# A nanobody against ribosomal protein eL31

Our target is the large ribosomal subunit protein eL31 from Adineta steineri.

Target sequence: MVNTKTKKGESGSSKKQITNEVVTREYSVNLHKRLHGVAFKKRAPRAVKELKKFAEKMMKTPDVRIDSKLNKEIWSQGINHVPYRVRVRLARQRNEDEDSPHKLYTLVTFVRVPSFKGLLTANVDNE

Starting nanobody, numbered sequentially along the chain: EVQLLESGGGLVQPGGSLRLSCAASGRLSSGYSMAWFRQAPGKERELVSEISSGGSASYADSVKGRFTISRDNSKNTLYLQMNSLKPEDTAVYYCNAFNPNNDDGPDYWGQGTLVTVSS

Modelled complex:
Amino acid sequence: MVNTKTKKGESGSSKKQITNEVVTREYSVNLHKRLHGVAFKKRAPRAVKELKKFAEKMMKTPDVRIDSKLNKEIWSQGINHVPYRVRVRLARQRNEDEDSPHKLYTLVTFVRVPSFKGLLTANVDNE
Amino acid sequence: EVQLLESGGGLVQPGGSLRLSCAASGRLSSGYSMAWFRQAPGKERELVSEISSGGSASYADSVKGRFTISRDNSKNTLYLQMNSLKPEDTAVYYCNAFNPNNDDGPDYWGQGTLVTVSS
Repeated sequence: MVNTKTKKGESGSSKKQITNEVVTREYSVNLHKRLHGVAFKKRAPRAVKELKKFAEKMMKTPDVRIDSKLNKEIWSQGINHVPYRVRVRLARQRNEDEDSPHKLYTLVTFVRVPSFKGLLTANVDNE
Repeated sequence: EVQLLESGGGLVQPGGSLRLSCAASGRLSSGYSMAWFRQAPGKERELVSEISSGGSASYADSVKGRFTISRDNSKNTLYLQMNSLKPEDTAVYYCNAFNPNNDDGPDYWGQGTLVTVSS
């Protein structure tokens, strides 16, 4: 593992990125369990933080971006009514900003599901 | 294996009271927390109240001061005392048990009990 991460321009390889660097996976995330003990008024902002931490862990990218629709969904029922479980799509994509210290980022988007019963929190590739 | 069974729901007038119970069949480990959720027609399931294994409780603002959560660990039973009920409290109420220290551990849910508050 390189000790200095200020290097940019993995030239050539970034332009010909293979599919295993660009992946999309769906997860069910138990927000209620991750928010336990947190004051109800603080749960919505903490939920966003927990989703970022989850995505960084699963996709190994420090650059995580929460889609505006997902953020809106988390806040949709008011500050005190965070969804207990969400289905999210984590899409690791190539960062086109040449000045960014990170070549990859993960976009976290909302997936609406008809029922949360029986859904796994394990990796699910494609719907 | 743990099964949760809610009871105590029913029809009540605004301002009335109900007490919900949730009995656990089987043994919950000592680290489990419990919660009441509710789901009104056409809405997402929402957290109403939760209580830690050590008895620390918290409440949604919409029910604070009106609802009291409690648990009896010797009987493996969770309670929700609901006072000053409003039509907005109409929902199916679900009992939930979960281990906050084990992301991969099972969550348990009851089948729900209907509470209807109408004049």

Every structure and binding effect here is a model's prediction, and none is an experimental finding.

## The CDR3 loop

If we introduce N96→K into the binder's CDR3, predicted binding improves. The starting design has no reliable placement on the target, but now K96 hydrogen-bonds to the target's helical H32 and packs against it. Lysine's long chain and polar tip plausibly suit that double job. This variant becomes the parent, the design that each new variant is built on and compared with.

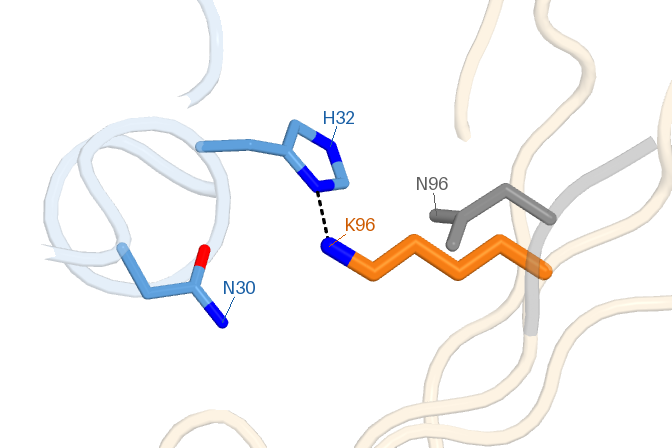
N96→K near target N30 and H32, with the old side chain in gray, the new one in orange and target residues in blue. Here and below, any dashes link polar atoms that lie close in one sampled model; the text goes by what most predictions agree on, which may be fewer bonds.

Our next variant is D103→L, and the computed verdict is stabilizing. The binder gives up a salt bridge to the target's R34, and leucine packs against K33 and R34 instead. Lysine and arginine have hydrocarbon stems beneath their charges, and covering those may be worth more than an exposed ion pair. We carry L103 forward alongside K96.

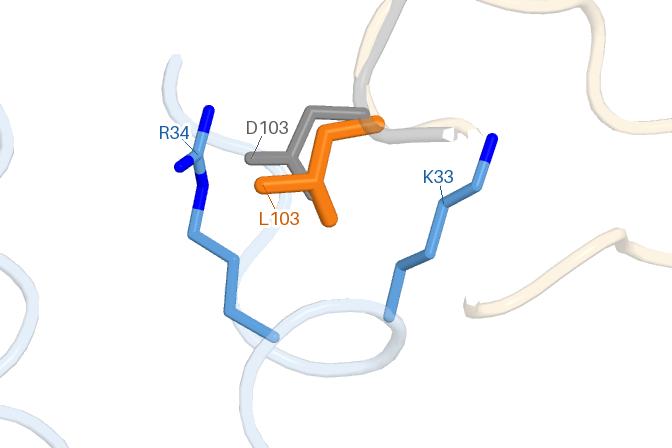
D103→L beside target K33 and R34.

With F98→M, P100→A, G105→F and D107→A together, the binder's predicted grip is far looser. In the parent, F98 packs against target H32, K33 and H36, and P100 rests on H36. G105 makes a backbone hydrogen bond to target K33, while D107 forms a salt bridge with that lysine and hydrogen-bonds to target N30. The variant finds no dependable pose, and we cannot divide the blame among its mutations.

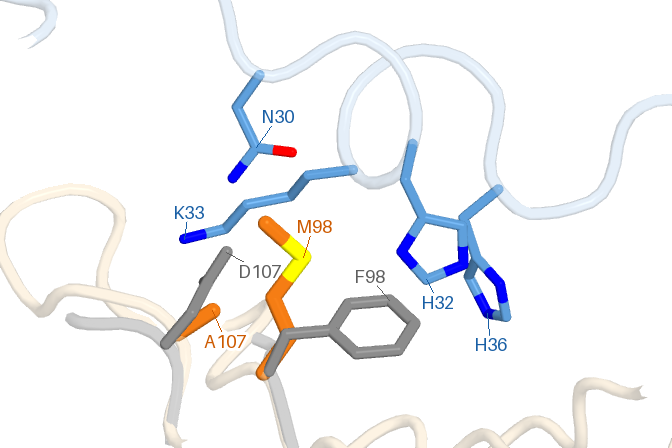
F98→M and D107→A laid onto the parent's pose, with target N30, H32, K33 and H36.

## Across the binding loops

Modelling places the combination of S58→D, K96→R, F98→K and G105→T far below the parent, with no convincing placement. It puts a charge at binder position 58, where CDR2 packs against the target's F40, and another in place of the F98 ring. Arginine keeps the charge at 96 but changes its shape, and threonine restricts the backbone at 105. Any of these could contribute.

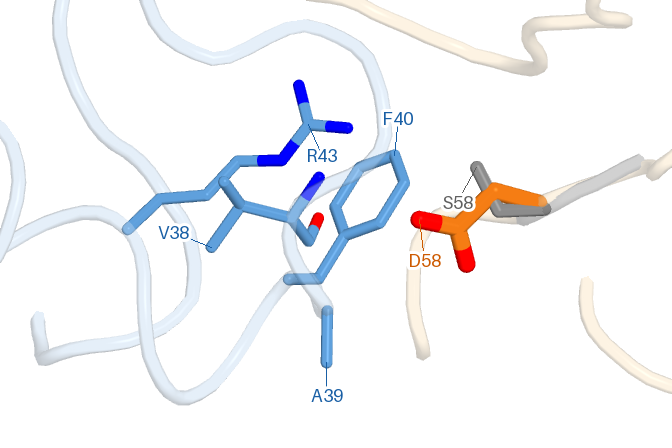
S58→D laid onto the parent's pose, near target V38, A39, F40 and R43.

Now compare Y59→W, F98→L, P100→Y and N102→Q with the parent: the computed outcome is strongly negative. The binder's Y59 only grazes target F40, and its N102 makes a backbone hydrogen bond to target K33. F98 and P100 both lie against target H36, so shrinking one and enlarging the other may spoil that fit, though the variant's pose is too uncertain to tell.

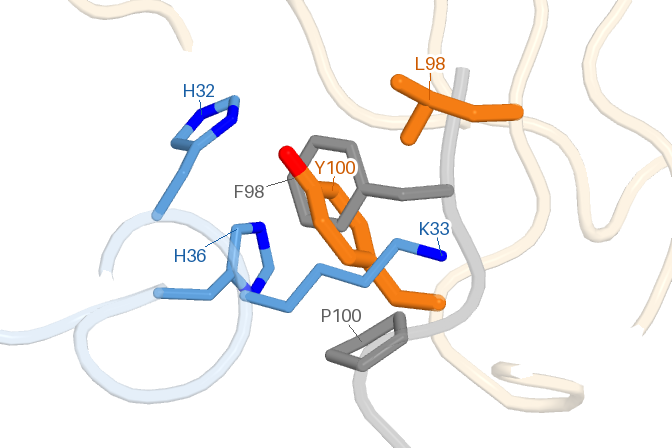
F98→L and P100→Y near target H32, K33 and H36.

If we make S33→R, A35→G, Y59→E and L103→S, binding is expected to weaken sharply. The binder's S33, in CDR1, hydrogen-bonds to target H36 and packs on it, while A35 and Y59 just brush target H32 and F40, respectively. Arginine could crowd H36, and serine offers little of leucine's cover for target K33 and R34. Without a trustworthy pose, both remain guesses.

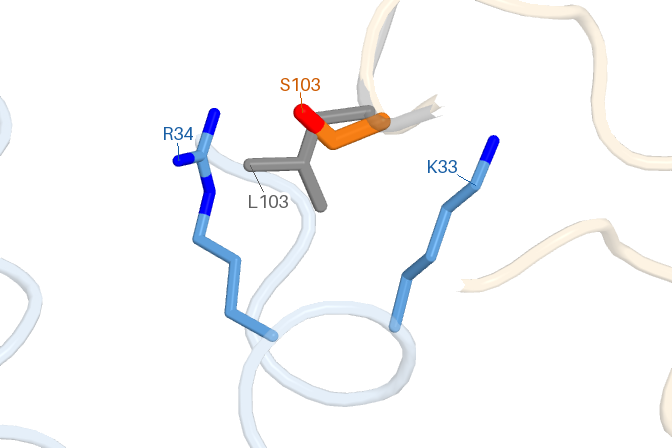
L103→S laid onto the parent's pose, beside target K33 and R34.

For the variant carrying A35→G, S52→D, F98→V and N102→S, the predicted verdict is heavily destabilizing, and the placement is again unreliable. Binder A35 and S52 make only glancing contact with target H32 and H36, and N102 bonds to target K33 through a backbone interaction. Losing the broad F98 ring is a natural suspect, but it has company here, so we cannot single it out.

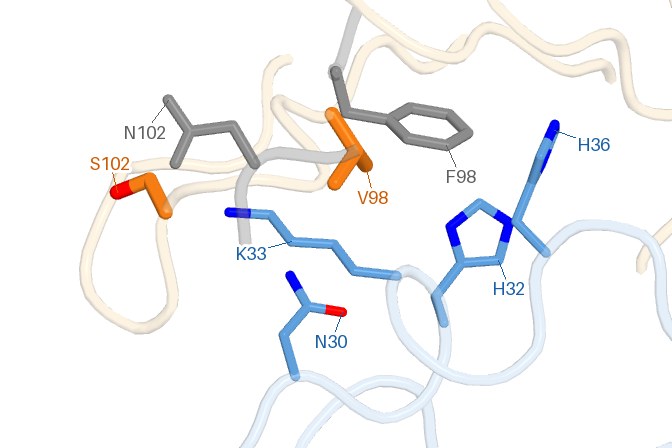
F98→V and N102→S with target N30, H32, K33 and H36.

## CDR1 and the residues facing the histidines

The G31→T variant's modelled grip is about as tight as the parent's. Neither glycine nor threonine at this CDR1 position makes steady contact with the target, which probably explains the indifference. We keep G31.

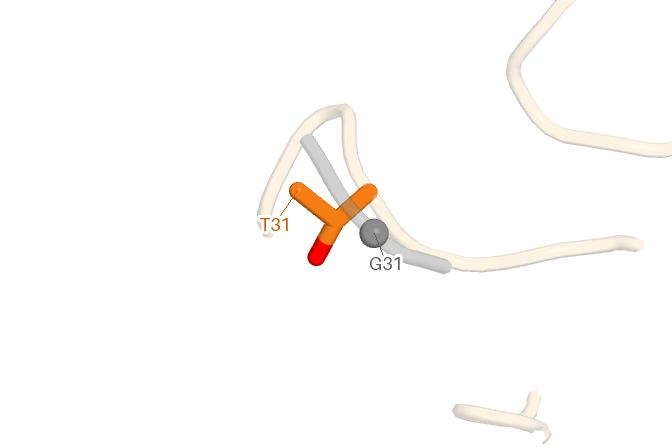
G31→T, with no target residue close enough to be drawn.

Taking K96→N, back to the starting residue, puts predicted binding far below the parent's. Asparagine still hydrogen-bonds to target H32, but the packing is gone and the pose shifts. The binder also loses its E50 hydrogen bond to H32, its P100 packing on target H36 and its N102 backbone bond to target K33. Lysine therefore seems to hold the whole interface in register, in a way that a hydrogen bond alone does not.

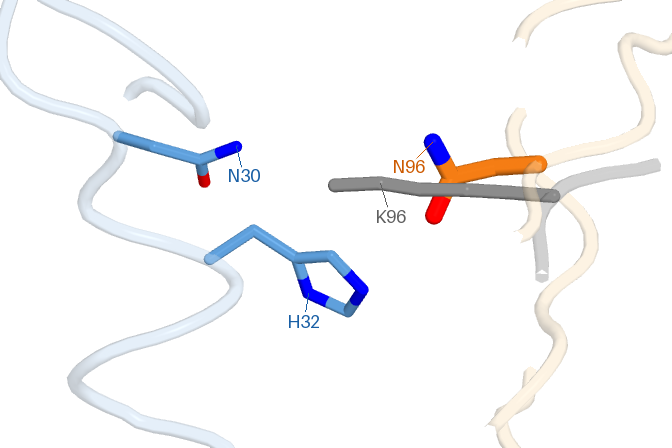
K96→N near target N30 and H32.

Set S33→A against the parent, and the computed outcome is essentially flat. Alanine gives up the hydrogen bond to target H36 but still packs against it. We can infer that a small side chain that fits matters more here than the hydroxyl. The parent keeps its serine.

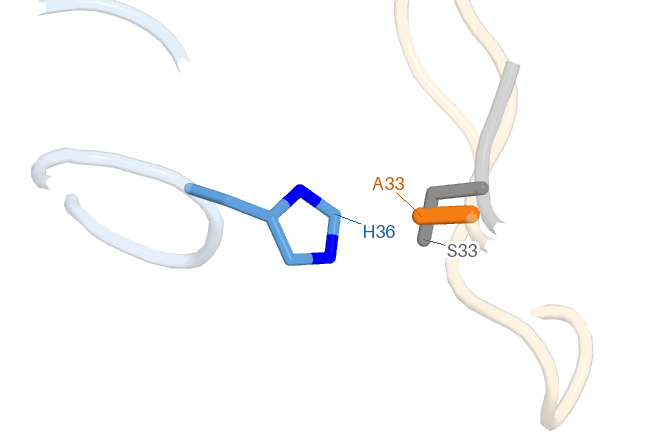
S33→A beside target H36.

## Charged and polar contacts

If D107→F goes into the binder, predicted binding falls steeply and no pose is well supported. Aspartate serves two target residues, hydrogen-bonding to N30 on a strand and forming a salt bridge with K33 on a helix. Phenylalanine can do neither, and its bulk may be a further problem.

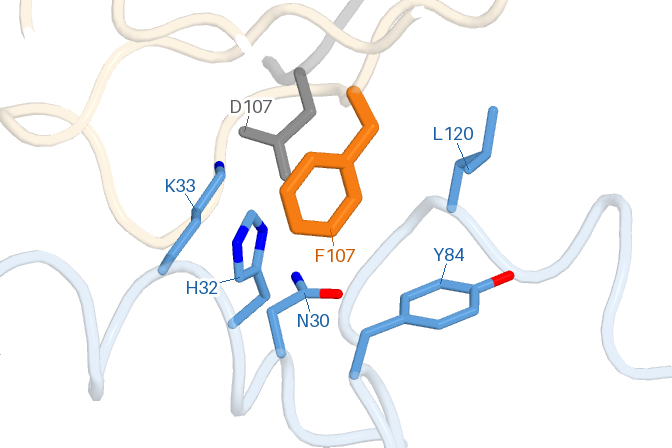
D107→F among target N30, H32, K33, Y84 and L120.

Next comes E50→T in CDR2, and the computed verdict is strongly destabilizing. The binder's glutamate hydrogen-bonds to target H32, H36 and the backbone of G37, packs on H36, and forms a salt bridge with R43. Threonine is shorter and uncharged, so it presumably cannot span that network. This one mutation leaves the binder without a credible placement.

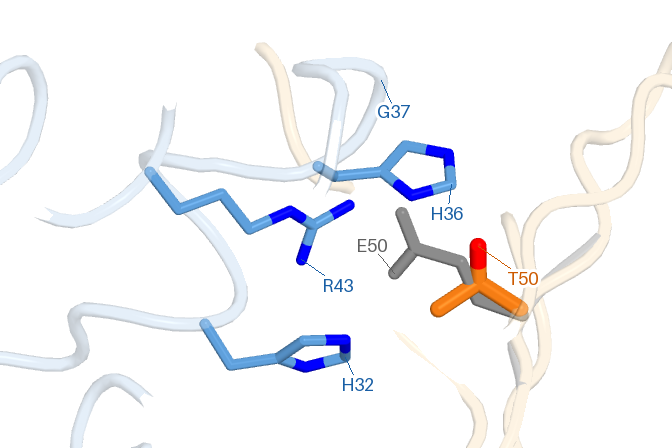
E50→T laid onto the parent's pose, with target H32, H36, G37 and R43.

With S33→D, S58→P, F98→Y and D107→T, the predicted grip is much looser and the pose uncertain. A charge arrives beside target H36, proline constrains CDR2 near target F40, and the ring at binder position 98 gains a hydroxyl. Threonine also removes the charge that pairs with target K33. Even the modest change to tyrosine cannot be judged in this company.

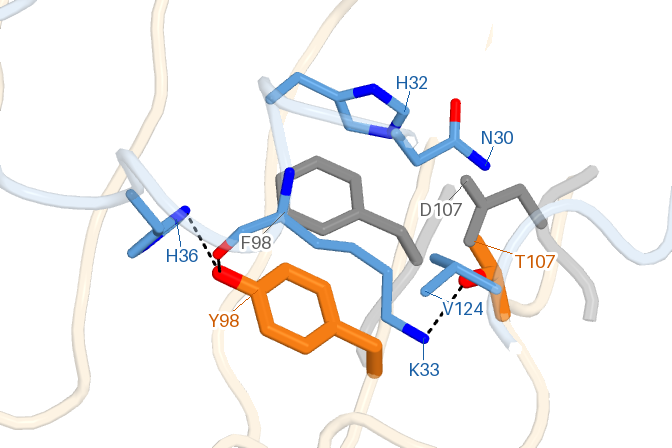
F98→Y and D107→T near target N30, H32, K33, H36 and V124.

The model places S33→D, S52→N, K96→N and L103→D, taken together, far beneath the parent, with no settled pose. This variant undoes both earlier gains, the packing on target H32 and that on target K33 and R34. We have seen K96→N cause a large predicted loss by itself, so we learn little about the two changes near target H36.

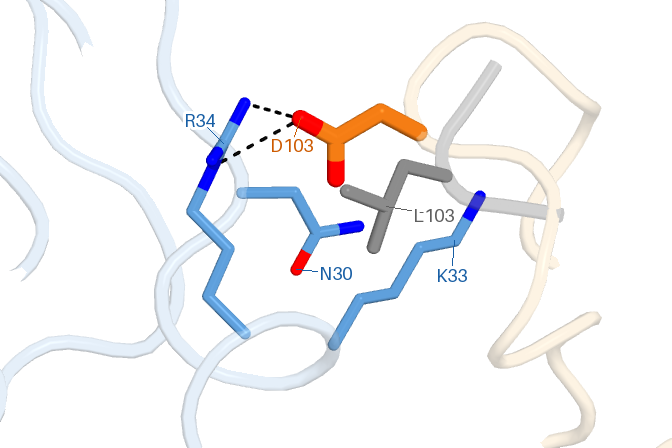
L103→D near target N30, K33 and R34.

For D107→S against the parent, the computed outcome is again strongly negative, and the placement is lost. Serine is small and polar, so bulk cannot be the whole explanation for the phenylalanine result. What both replacements lack is the carboxylate, which suggests that its hold on target K33 and N30 is what counts.

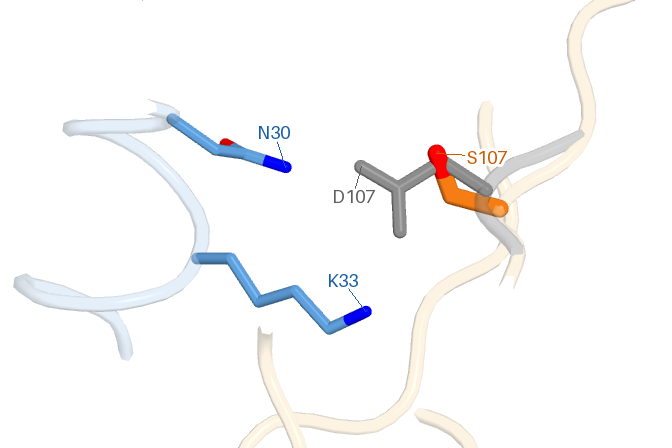
D107→S laid onto the parent's pose, beside target N30 and K33.

If we introduce S33→D alone, binding is predicted to weaken greatly, and no reliable pose emerges. Alanine is tolerated here, so losing serine's hydrogen bond to target H36 is an unlikely cause. More probably, a larger, charged group fits poorly against the histidine. This mutation could by itself account for the losses in both combinations that contain it.

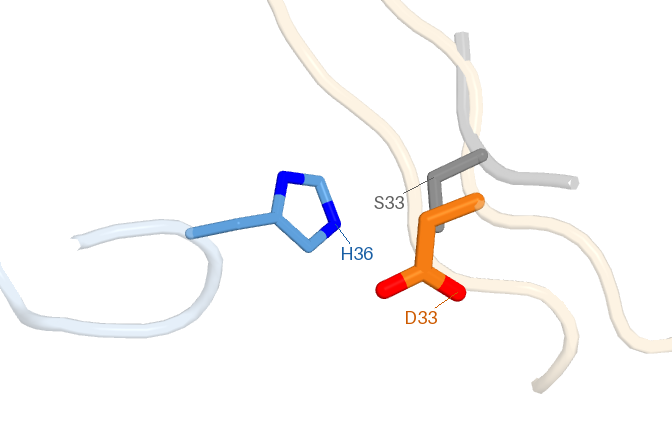
S33→D beside target H36.

## CDR2 and CDR3 together

The variant with S58→L, Y59→L, N99→E and N102→D has a tighter predicted grip than the parent. Binder L58 keeps the packing on target F40 and extends it to G37, while L59 skims F40 just as tyrosine does. In CDR3, E99 still only grazes target K33, and D102 keeps the backbone hydrogen bond to it.

Leucine's wider nonpolar contact may help, as may extra negative charge near a basic helix, although neither acid forms a salt bridge. No variant isolates these effects, so the credit is shared and we carry all four mutations forward.

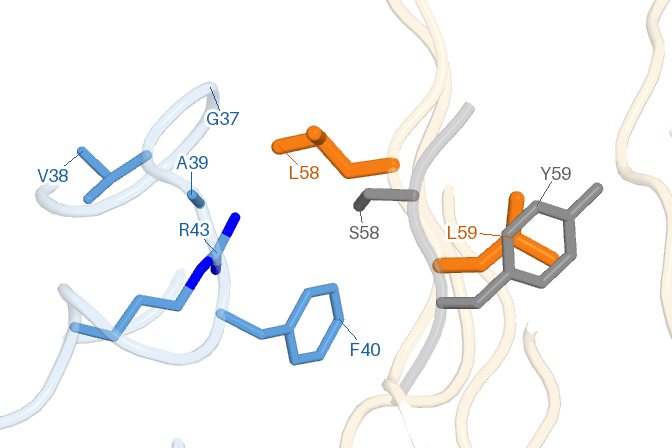
S58→L and Y59→L near target G37, V38, A39, F40 and R43.

## What this target wants

That variant is our best design overall, combining N96→K, D103→L, S58→L, Y59→L, N99→E and N102→D. Its predicted binding is far better than the starting design's, though the modelled interface is only moderately certain.

Final sequence: EVQLLESGGGLVQPGGSLRLSCAASGRLSSGYSMAWFRQAPGKERELVSEISSGGSALLADSVKGRFTISRDNSKNTLYLQMNSLKPEDTAVYYCKAFEPNDLDGPDYWGQGTLVTVSS

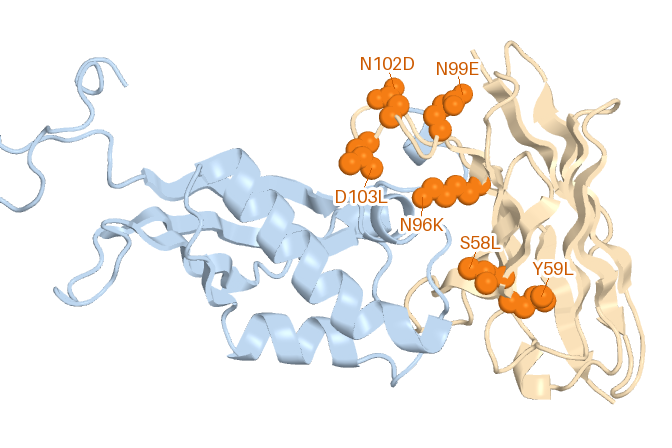
The whole final complex, with the target in pale blue, the binder in pale orange and side chains that differ from the start as orange spheres.

The predictions favor a binder that gathers around the target's H32, K33 and H36. Single mutations make the clearest case for three anchors on the binder: lysine at 96 to pack and hydrogen-bond with target H32, glutamate at 50 to link both histidines with target G37 and R43, and aspartate at 107 to engage target N30 and K33. They also favor leucine over aspartate at binder position 103, against target K33 and R34, and a small, uncharged residue at binder position 33.

Other preferences are less certain. The binder's F98 and P100 look worth keeping and L58 looks useful, but these positions change only in combinations. The nanobody's framework contributes too, though no variant tests it: F37, R45 and W109 pack on target Y84, E46 hydrogen-bonds to target H81, and L47 and A60 lie against target F40.

The predictions argue against shortening the binder's K96 to asparagine, removing the acid at 50 or 107, or putting aspartate at 33. On this basic surface, they favor negative charge where it has the right partners, along with close packing on the target's rings and side-chain stems.